The target is a DUF192 domain-containing protein from Methanosarcinales, and the binder is a 69-residue minibinder built mainly from two helices.

Target sequence: MMLLKYDGTPIATHIECVTTMFRMMRGLMFRRKVPDDYAMVFVFPKPRNGSIHTLFMRFPIDVIFLNNDKIIIDIARLNPWTGYKHVRNVSYIIEMNAGVSDRYELATGTRLIFDTVATSISDQA
Starting binder sequence: NSEEVEELVQEAIKELVEENRKKAKKMSKKDKKLTQEELYDALEEKMGGEVKKKIMALMALMEEIEDEN

Predicted structure:
């Protein structure tokens, strides 16, 4: 599974998809670090309001909010312990190391490419 | 219902973050030589135990609701 920019440029190749509210609240809490090519993808079955917090984070993160068309609608950089961001009508949230959004020139309106079939058992084959 | 519980959990989290913002601001004004890393360590040291208890309880509540559905 890979996270790509609209032109096929790889952004992340180590993807963790989360679909439950428990795992979304946990996010990257307590982790000392993640690889440079890591992304956590939050998947909402229907568009909803999405919120991100940084309690118990150990490193700053870039947070990307996407609509159902996988188009970026908001971007934030959040510091440990003091970060909170709320965005309306979100279908996906992506958390990465701080700096990745700058490195790949991600901005509102950028379309991303990724597979969201993270929990399907039938896709294991 | 589970939507009402989720909203209460999110509001509690937001309040915890806002308290941290206030404390971080006070620490930075008191000691302007603090690095960002030193600020995060101080927040963890002074608040970690009680905040950890609260956030862990909130996460366990959400897990129970999801397991029942």

Every structure and every outcome here was computed; nobody measured binding, so "stronger" and "weaker" are forecasts.

The site on the target was largely greasy and aromatic. Met21, Phe22, Met25 and Met29 formed one patch, Phe30, Leu55 and Phe56 another, and Pro80 and Trp81 a third, with polar points such as Arg48 and exposed backbone at the edges. The binder's first helix reached Met25, Leu55 and the loop at 81 to 84. Its second helix ran from Asn79, Pro80 and Trp81, past Phe56, to Met21. Each step below was judged against the current lead, the best design so far.

Step 1 swapped Glu6, near the start of the binder's first helix, to Ala. Under this variant, interaction with the target was predicted to be disfavoured, and the lead stayed as it was. Glu6 had formed a salt bridge with the target's Arg48; Ala6 only grazed Met21. The likely reason is the lost charge pairing, since Ala has no charge to offer Arg48.

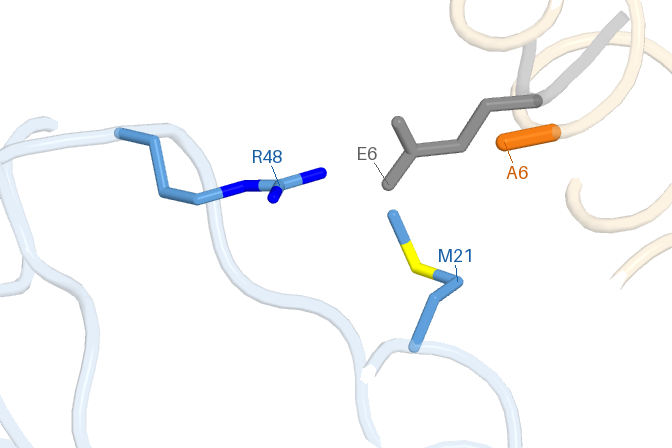
Close-up of Glu6 to Ala, with the old side chain in gray, the new one in orange and the target's Met21 and Arg48 in blue. Dashes in these pictures mark polar contacts in a single prediction; the description keeps to bonds found in a majority of the models.

Step 2 combined Glu6 to Asp, Gln36 to Trp and Glu66 to Met. Once these were introduced, the binder was predicted to become a much weaker one, and the lead was kept. In the lead, Glu6 paired with Arg48, Gln36 lightly touched Asn79, and Glu66, near the end of the second helix, lay against Thr20 and Met21 and hydrogen-bonded to Met21's backbone. The model gave no reliable placement for the new version, so its contacts cannot be compared, nor the blame divided.

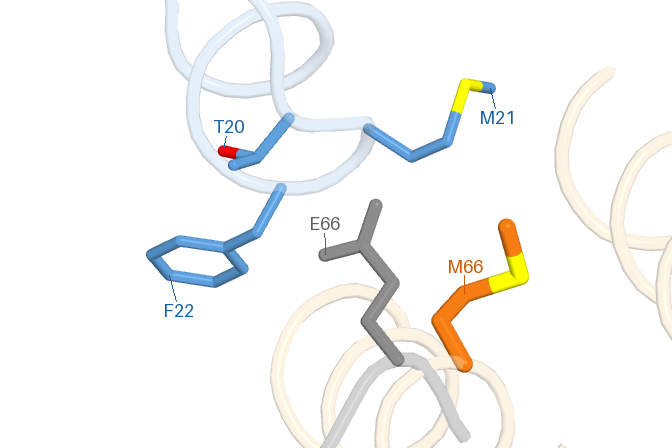
Close-up of Glu66 to Met, with the target's Thr20, Met21 and Phe22.

Step 3 combined three second-helix swaps: Tyr40 to Leu, Val51 to Ile and Met59 to Phe. The interface was predicted to become much weaker, and the lead did not change. Tyr40 had hydrogen-bonded to Asn79 and rested on Asn79 and Pro80; Val51 had touched Leu55 and Phe56; Met59 had filled space among Phe22, Met25, Arg26 and Met29. Again no trustworthy pose emerged, so which swap did the harm is unknown.

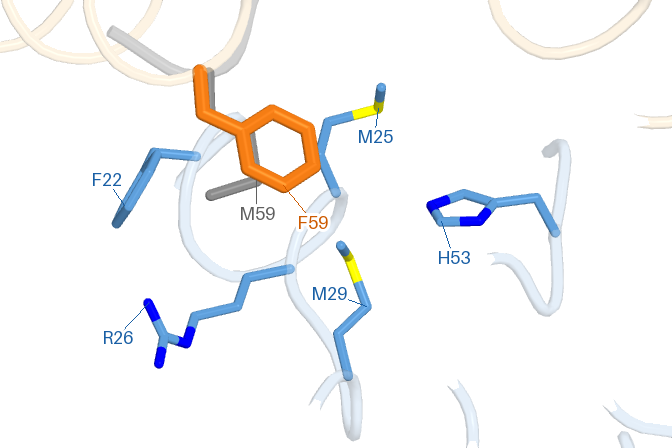
Close-up of Met59 to Phe, with the target's Phe22, Met25, Arg26, Met29 and His53.

Step 4 swapped Gly48, midway along the second helix, to Tyr. The swap was predicted to worsen binding, and it was not carried forward. Gly48 had only brushed Phe56, whereas Tyr48 lay against both Phe30 and Phe56, and Ile55 gained Leu55. The contacts do not explain the loss. One possibility is that so large a side chain fits poorly where there had been none.

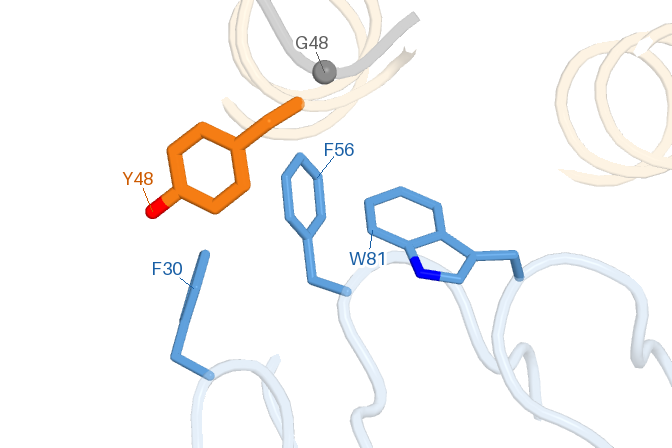
Close-up of Gly48 to Tyr, with the target's Phe30, Phe56 and Trp81.

Step 5 swapped Val51, on the second helix, to Leu. It was predicted to render the binder less potent than the current lead, which remained in place. Val51 had rested on Leu55 and Phe56; Leu51 kept only a light touch on Phe56. Nearby, Ile55 lost Met29 while Met47 gained Trp81. Leu is just as greasy as Val, so its greater size may have been the trouble.

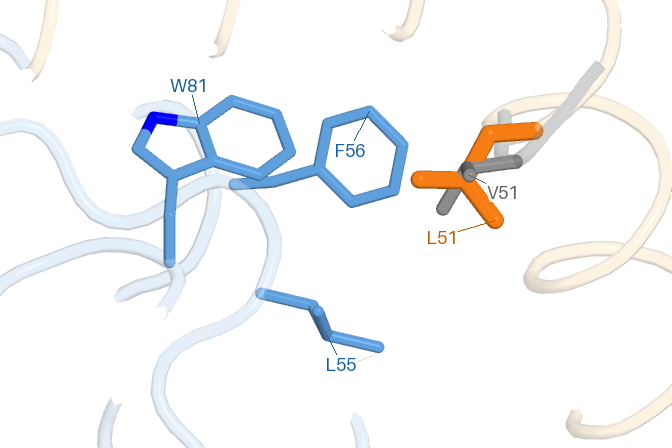
Close-up of Val51 to Leu, with the target's Leu55, Phe56 and Trp81.

Step 6 combined Leu16 to Ala on the first helix with Leu58 to Phe and Glu63 to Arg on the second. Together they were predicted to be a downgrade to binding, and the lead stood. Ala16 still met Leu55, and Arg63 still covered Phe22 as Glu63 had, but Phe58 lost the slight touch Leu58 had made on Met25. Val51 and Ile55 also let go of Phe56. The trio cannot be untangled, though Ala16 offers less greasy surface than Leu16 did.

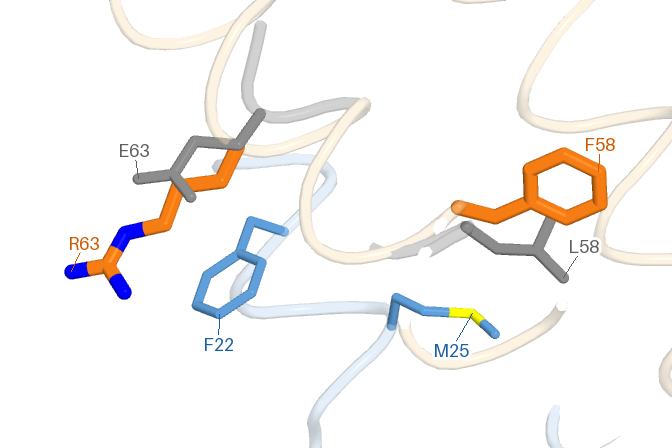
Close-up of Glu63 to Arg and Leu58 to Phe, with the target's Phe22 and Met25.

Step 7 swapped Glu63, toward the end of the second helix, to Gln. Interaction with the target was predicted to be essentially unaffected, and the lead was retained. Both side chains lay against Phe22. They are similar in size, and removing the negative charge appeared to matter little by itself.

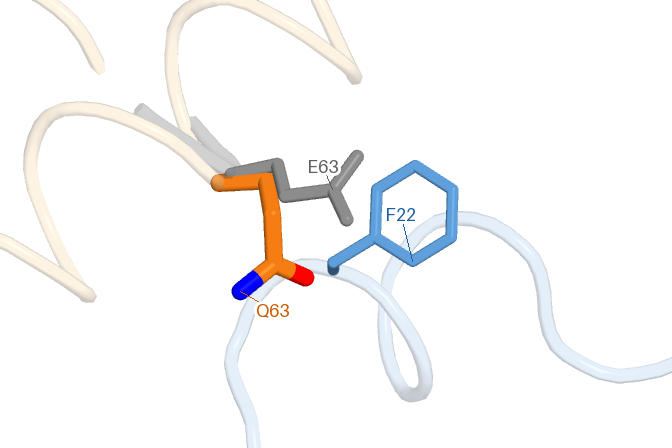
Close-up of Glu63 to Gln, with the target's Phe22.

Step 8 swapped Glu66, near the end of the second helix, to Asp. With it, the binder was predicted to become a tighter one, and this design became the current lead. Asp66 kept Thr20 and Met21, and its side chain hydrogen-bonded to the backbone of Phe22 as well as Met21. Ile55 gained Met25, while Asn20 no longer rested on Trp81. The shorter acid may simply have suited this spot better, keeping its charge while reaching one more polar partner.

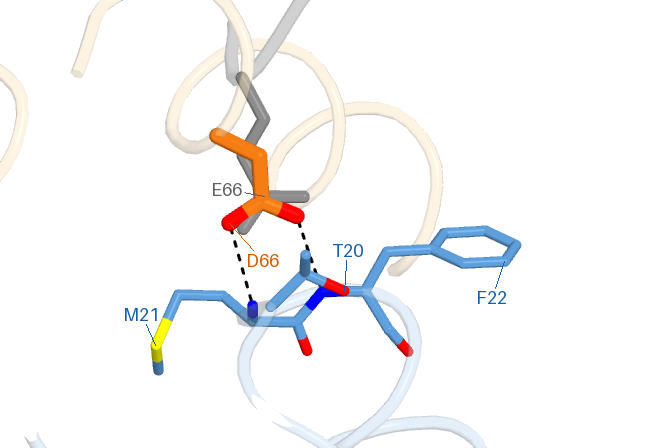
Close-up of Glu66 to Asp, with the target's Thr20, Met21 and Phe22.

Step 9 swapped Glu63 to Lys. The interface was predicted to become stronger, and the lead now carried Lys63 alongside Asp66. Lys63 lay against Phe22, just as Glu63 had. Elsewhere, Tyr40 exchanged its contacts with Asn79 for Trp81, Met47 gained Leu55 and Phe56, and Val51 lost Phe56. The contact at 63 itself does not explain the gain; the reversed charge may have helped.

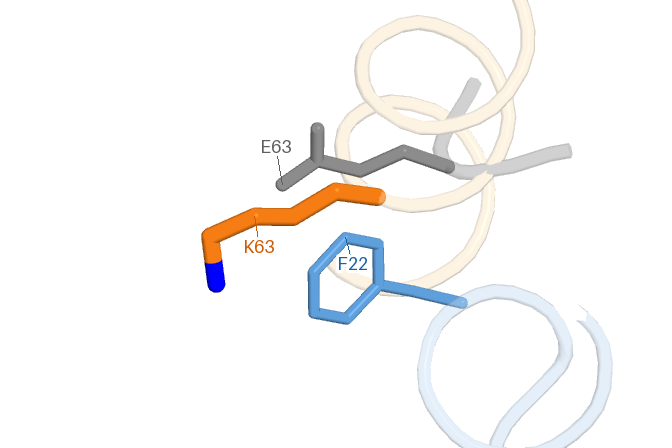
Close-up of Glu63 to Lys, with the target's Phe22.

Step 10 combined Gln10 to Glu, Tyr40 to Ala and Glu44 to Lys. The set was predicted to worsen binding, and the lead was unchanged. Tyr40 had rested on Pro80 and Trp81, which Ala40 only skimmed. Lys44 stayed against Trp81, Glu10 made only light touches, and Gln36 picked up Asn79, while Met47 lost Leu55. Losing the aromatic ring at 40 is a plausible cause, but this step did not isolate it.

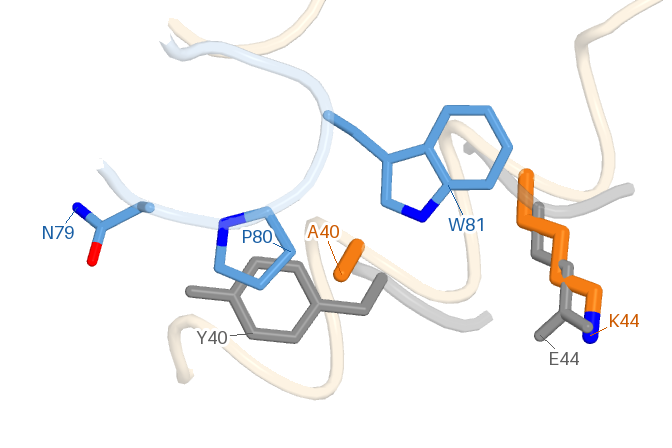
Close-up of Tyr40 to Ala and Glu44 to Lys, with the target's Asn79, Pro80 and Trp81.

Step 11 combined Val9 to Met and Gln10 to Tyr on the first helix with Leu43 to Phe on the second. They were predicted to render the binder less potent than the lead, which was kept. Met9 lost Val9's hold on Met25. Tyr10 reached Met25 and Ser51, where Gln10 had only brushed Ser51 and Tyr84, and Phe43 covered Thr82 as well as Trp81. Tyr40 shifted from Pro80 toward Phe56, Met57 and Arg58. New contacts at 10 and 43 did not rescue the set, and no single swap can be blamed.

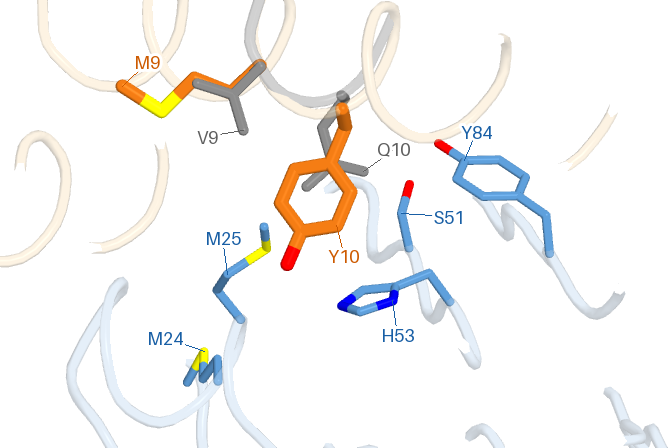
Close-up of Gln10 to Tyr and Val9 to Met, with the target's Met24, Met25, Ser51, His53 and Tyr84.

Step 12 combined Gln10 to Lys, Arg21 to Met and Lys63 to Pro. The set was predicted to be a severe downgrade to binding, and the lead held. Arg21, late in the first helix, had hydrogen-bonded to Thr82's backbone, and Lys63 had covered Phe22. No dependable pose was found for the variant. Proline tends to disrupt helices, so Pro63 may have contributed, but the three were not separated.

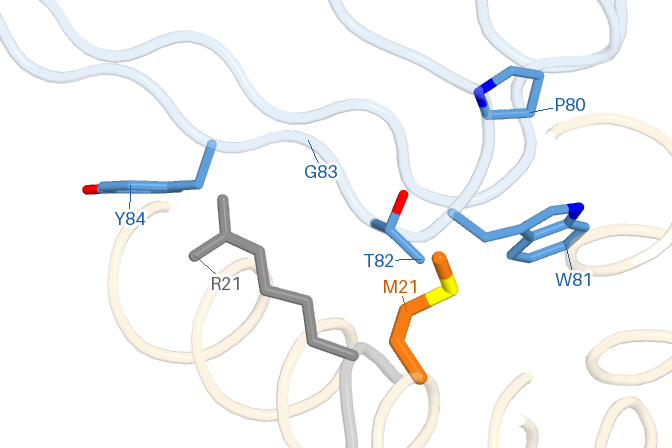
Close-up of Arg21 to Met, the variant laid onto the earlier design's pose, with the target's Pro80, Trp81, Thr82, Gly83 and Tyr84.

Step 13 combined Gln10 to Leu, Leu43 to Ser and Asp66 to Phe. Interaction with the target was predicted to be strongly disfavoured, and the lead was not replaced. Leu10 lay against Ser51, and Ser43 still met Trp81. Phe66 kept Met21 but lost Thr20 and both backbone hydrogen bonds, which its nonpolar side chain could not make. Val9 and Met47 also lost contacts. Phe66's lack of polarity may be part of the story, though the set was tested only as a whole.

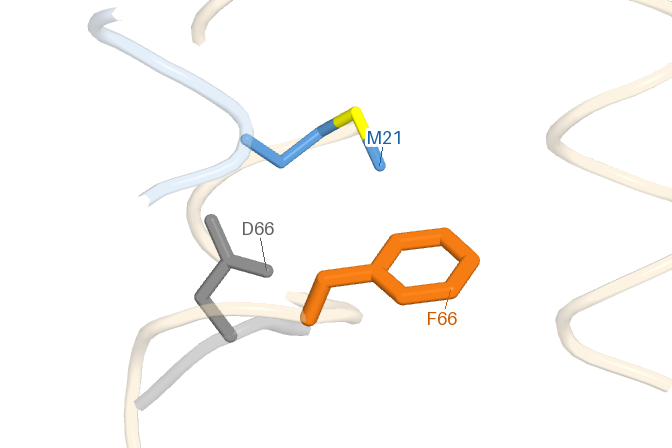
Close-up of Asp66 to Phe, the old binder laid onto the new pose, with the target's Met21.

Step 14 swapped Met62, near the end of the second helix, to Gln. Once it was introduced, the binder was predicted to become much weaker, and the lead stayed. Gln62 touched Met21, Phe22 and also Met25, one more than Met62 had, but Ile65 lost Met21. A polar side chain among greasy neighbours is a likely reason: touching them is not the same as suiting them.

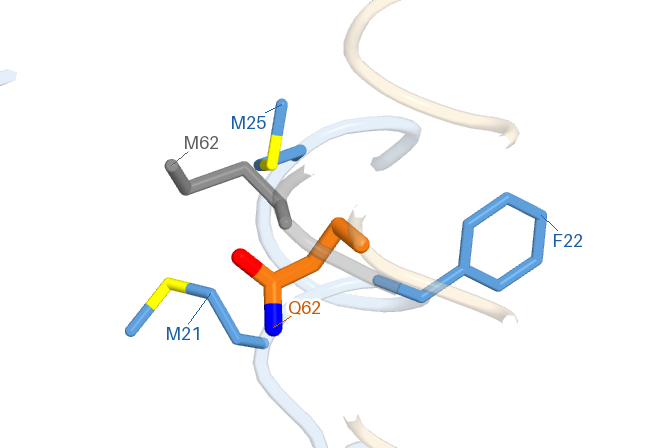
Close-up of Met62 to Gln, with the target's Met21, Phe22 and Met25.

Step 15 swapped Tyr40, early in the second helix, to Ala, this time alone. The interface was predicted to become weaker, and the lead was kept. Ala40 barely met Pro80 and Trp81, and new contacts from Gln10, Gln36 and Met56 did not make up for it. The missing bulk and aromatic ring probably mattered, which suggests this swap contributed to the loss in step 10.

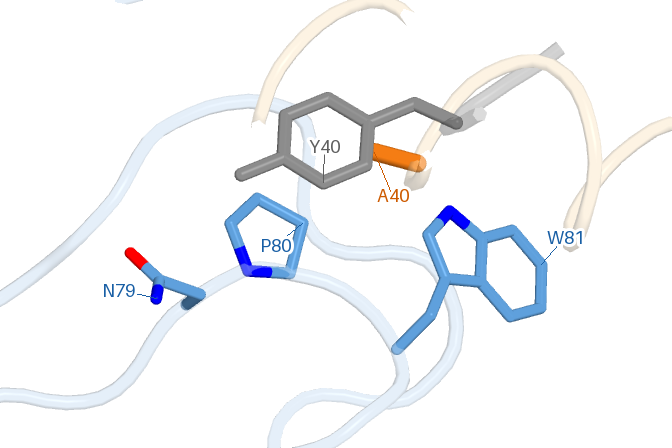
Close-up of Tyr40 to Ala, with the target's Asn79, Pro80 and Trp81.

Step 16 swapped Tyr40 to Ile. It was predicted to worsen binding markedly, so Tyr40 remained in the lead. Ile40 kept Pro80 but lost Trp81. Met47 let go of Leu55 and Phe56, and a new salt bridge between Glu44 and the target's Arg58 did not compensate. Ile is greasy and fairly bulky, so grease alone seems not to be enough here; the aromatic ring may be what counts.

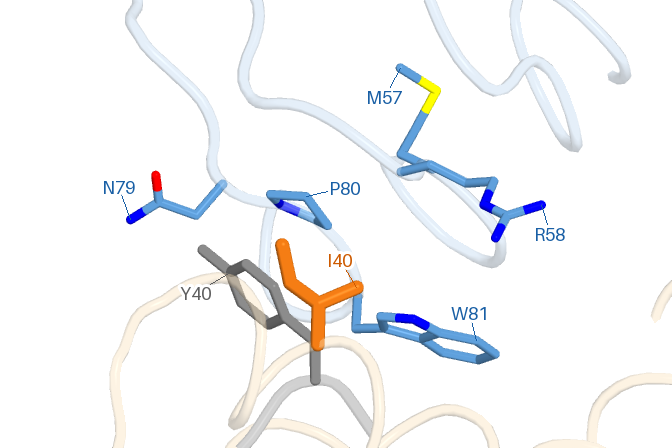
Close-up of Tyr40 to Ile, with the target's Met57, Arg58, Asn79, Pro80 and Trp81.

Step 17 combined Gln10 to Tyr and Arg21 to Gln on the first helix with Lys46 to Glu on the second. The set was predicted to render the binder more potent than the lead, and all three were carried forward. Tyr10 rested on Met25 and Ser51, Gln21 preserved Arg21's hydrogen bond to Thr82's backbone, and residue 46 had no lasting contact before or after. Tyr10's added aromatic surface may have helped, but the gain belongs to the set.

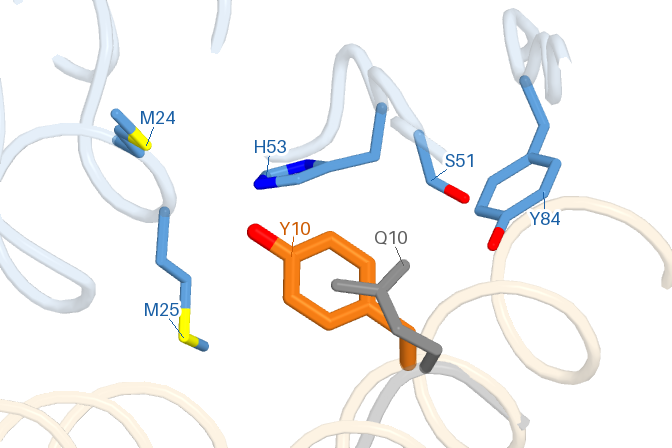
Close-up of Gln10 to Tyr, with the target's Met24, Met25, Ser51, His53 and Tyr84.

Step 18 swapped Met62 to Gln on the new lead. It was predicted to be a downgrade to binding, and the lead stood. Gln62 again touched Met21, Phe22 and Met25, while Ile65 lost Met21 and Ile55 lost Phe56. Gains by Glu6, Ile13 and Tyr40 did not offset this. As in step 14, a polar side chain seemed poorly matched to this greasy patch.

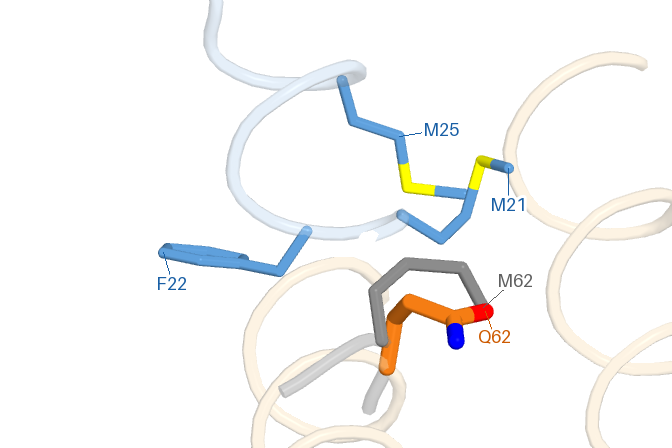
Close-up of Met62 to Gln on the later lead, with the target's Met21, Phe22 and Met25.

The best design was therefore the one from step 17, with Tyr10, Gln21, Glu46, Lys63 and Asp66. It was predicted to bind far better than the start, through a confidently modelled interface.

Final binder sequence: NSEEVEELVYEAIKELVEENQKKAKKMSKKDKKLTQEELYDALEEEMGGEVKKKIMALMALMKEIDDEN

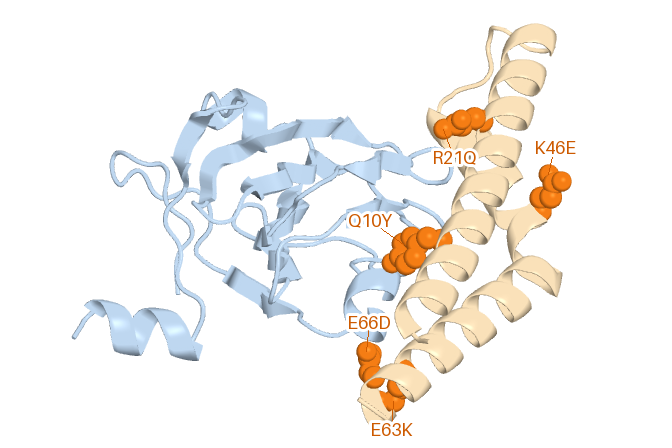
The whole final complex, with the target in pale blue, the binder in pale orange and the side chains that differ from the start as orange spheres.

What does this target want from a binder? The predictions favor a greasy second helix, with Met62 over Met21 and Phe22: Gln failed there on two different leads. They favor an aromatic Tyr40 against Pro80 and Trp81, since neither Ala nor Ile could replace it. At the edges they favor charge and polarity: Glu6 for Arg48, and a short acid at 66 for the backbone at Met21 and Phe22. At 63, Lys was favored over Glu, while Gln merely matched Glu; Arg appeared only in a losing set, so positive charge there is a lead, not a rule.

Other lessons are softer. Tyr10 appeared in one losing set and one winning set, so its own worth is unsettled. Gln21 kept its polar contact within a winning set, whereas Met21 on the binder was tested only in a losing one. The predictions advise against adding bulk at Gly48 or Val51, although Val51 no longer made a notable contact in the final design. Above all, more contacts did not reliably mean better predicted binding; the kind of side chain mattered too.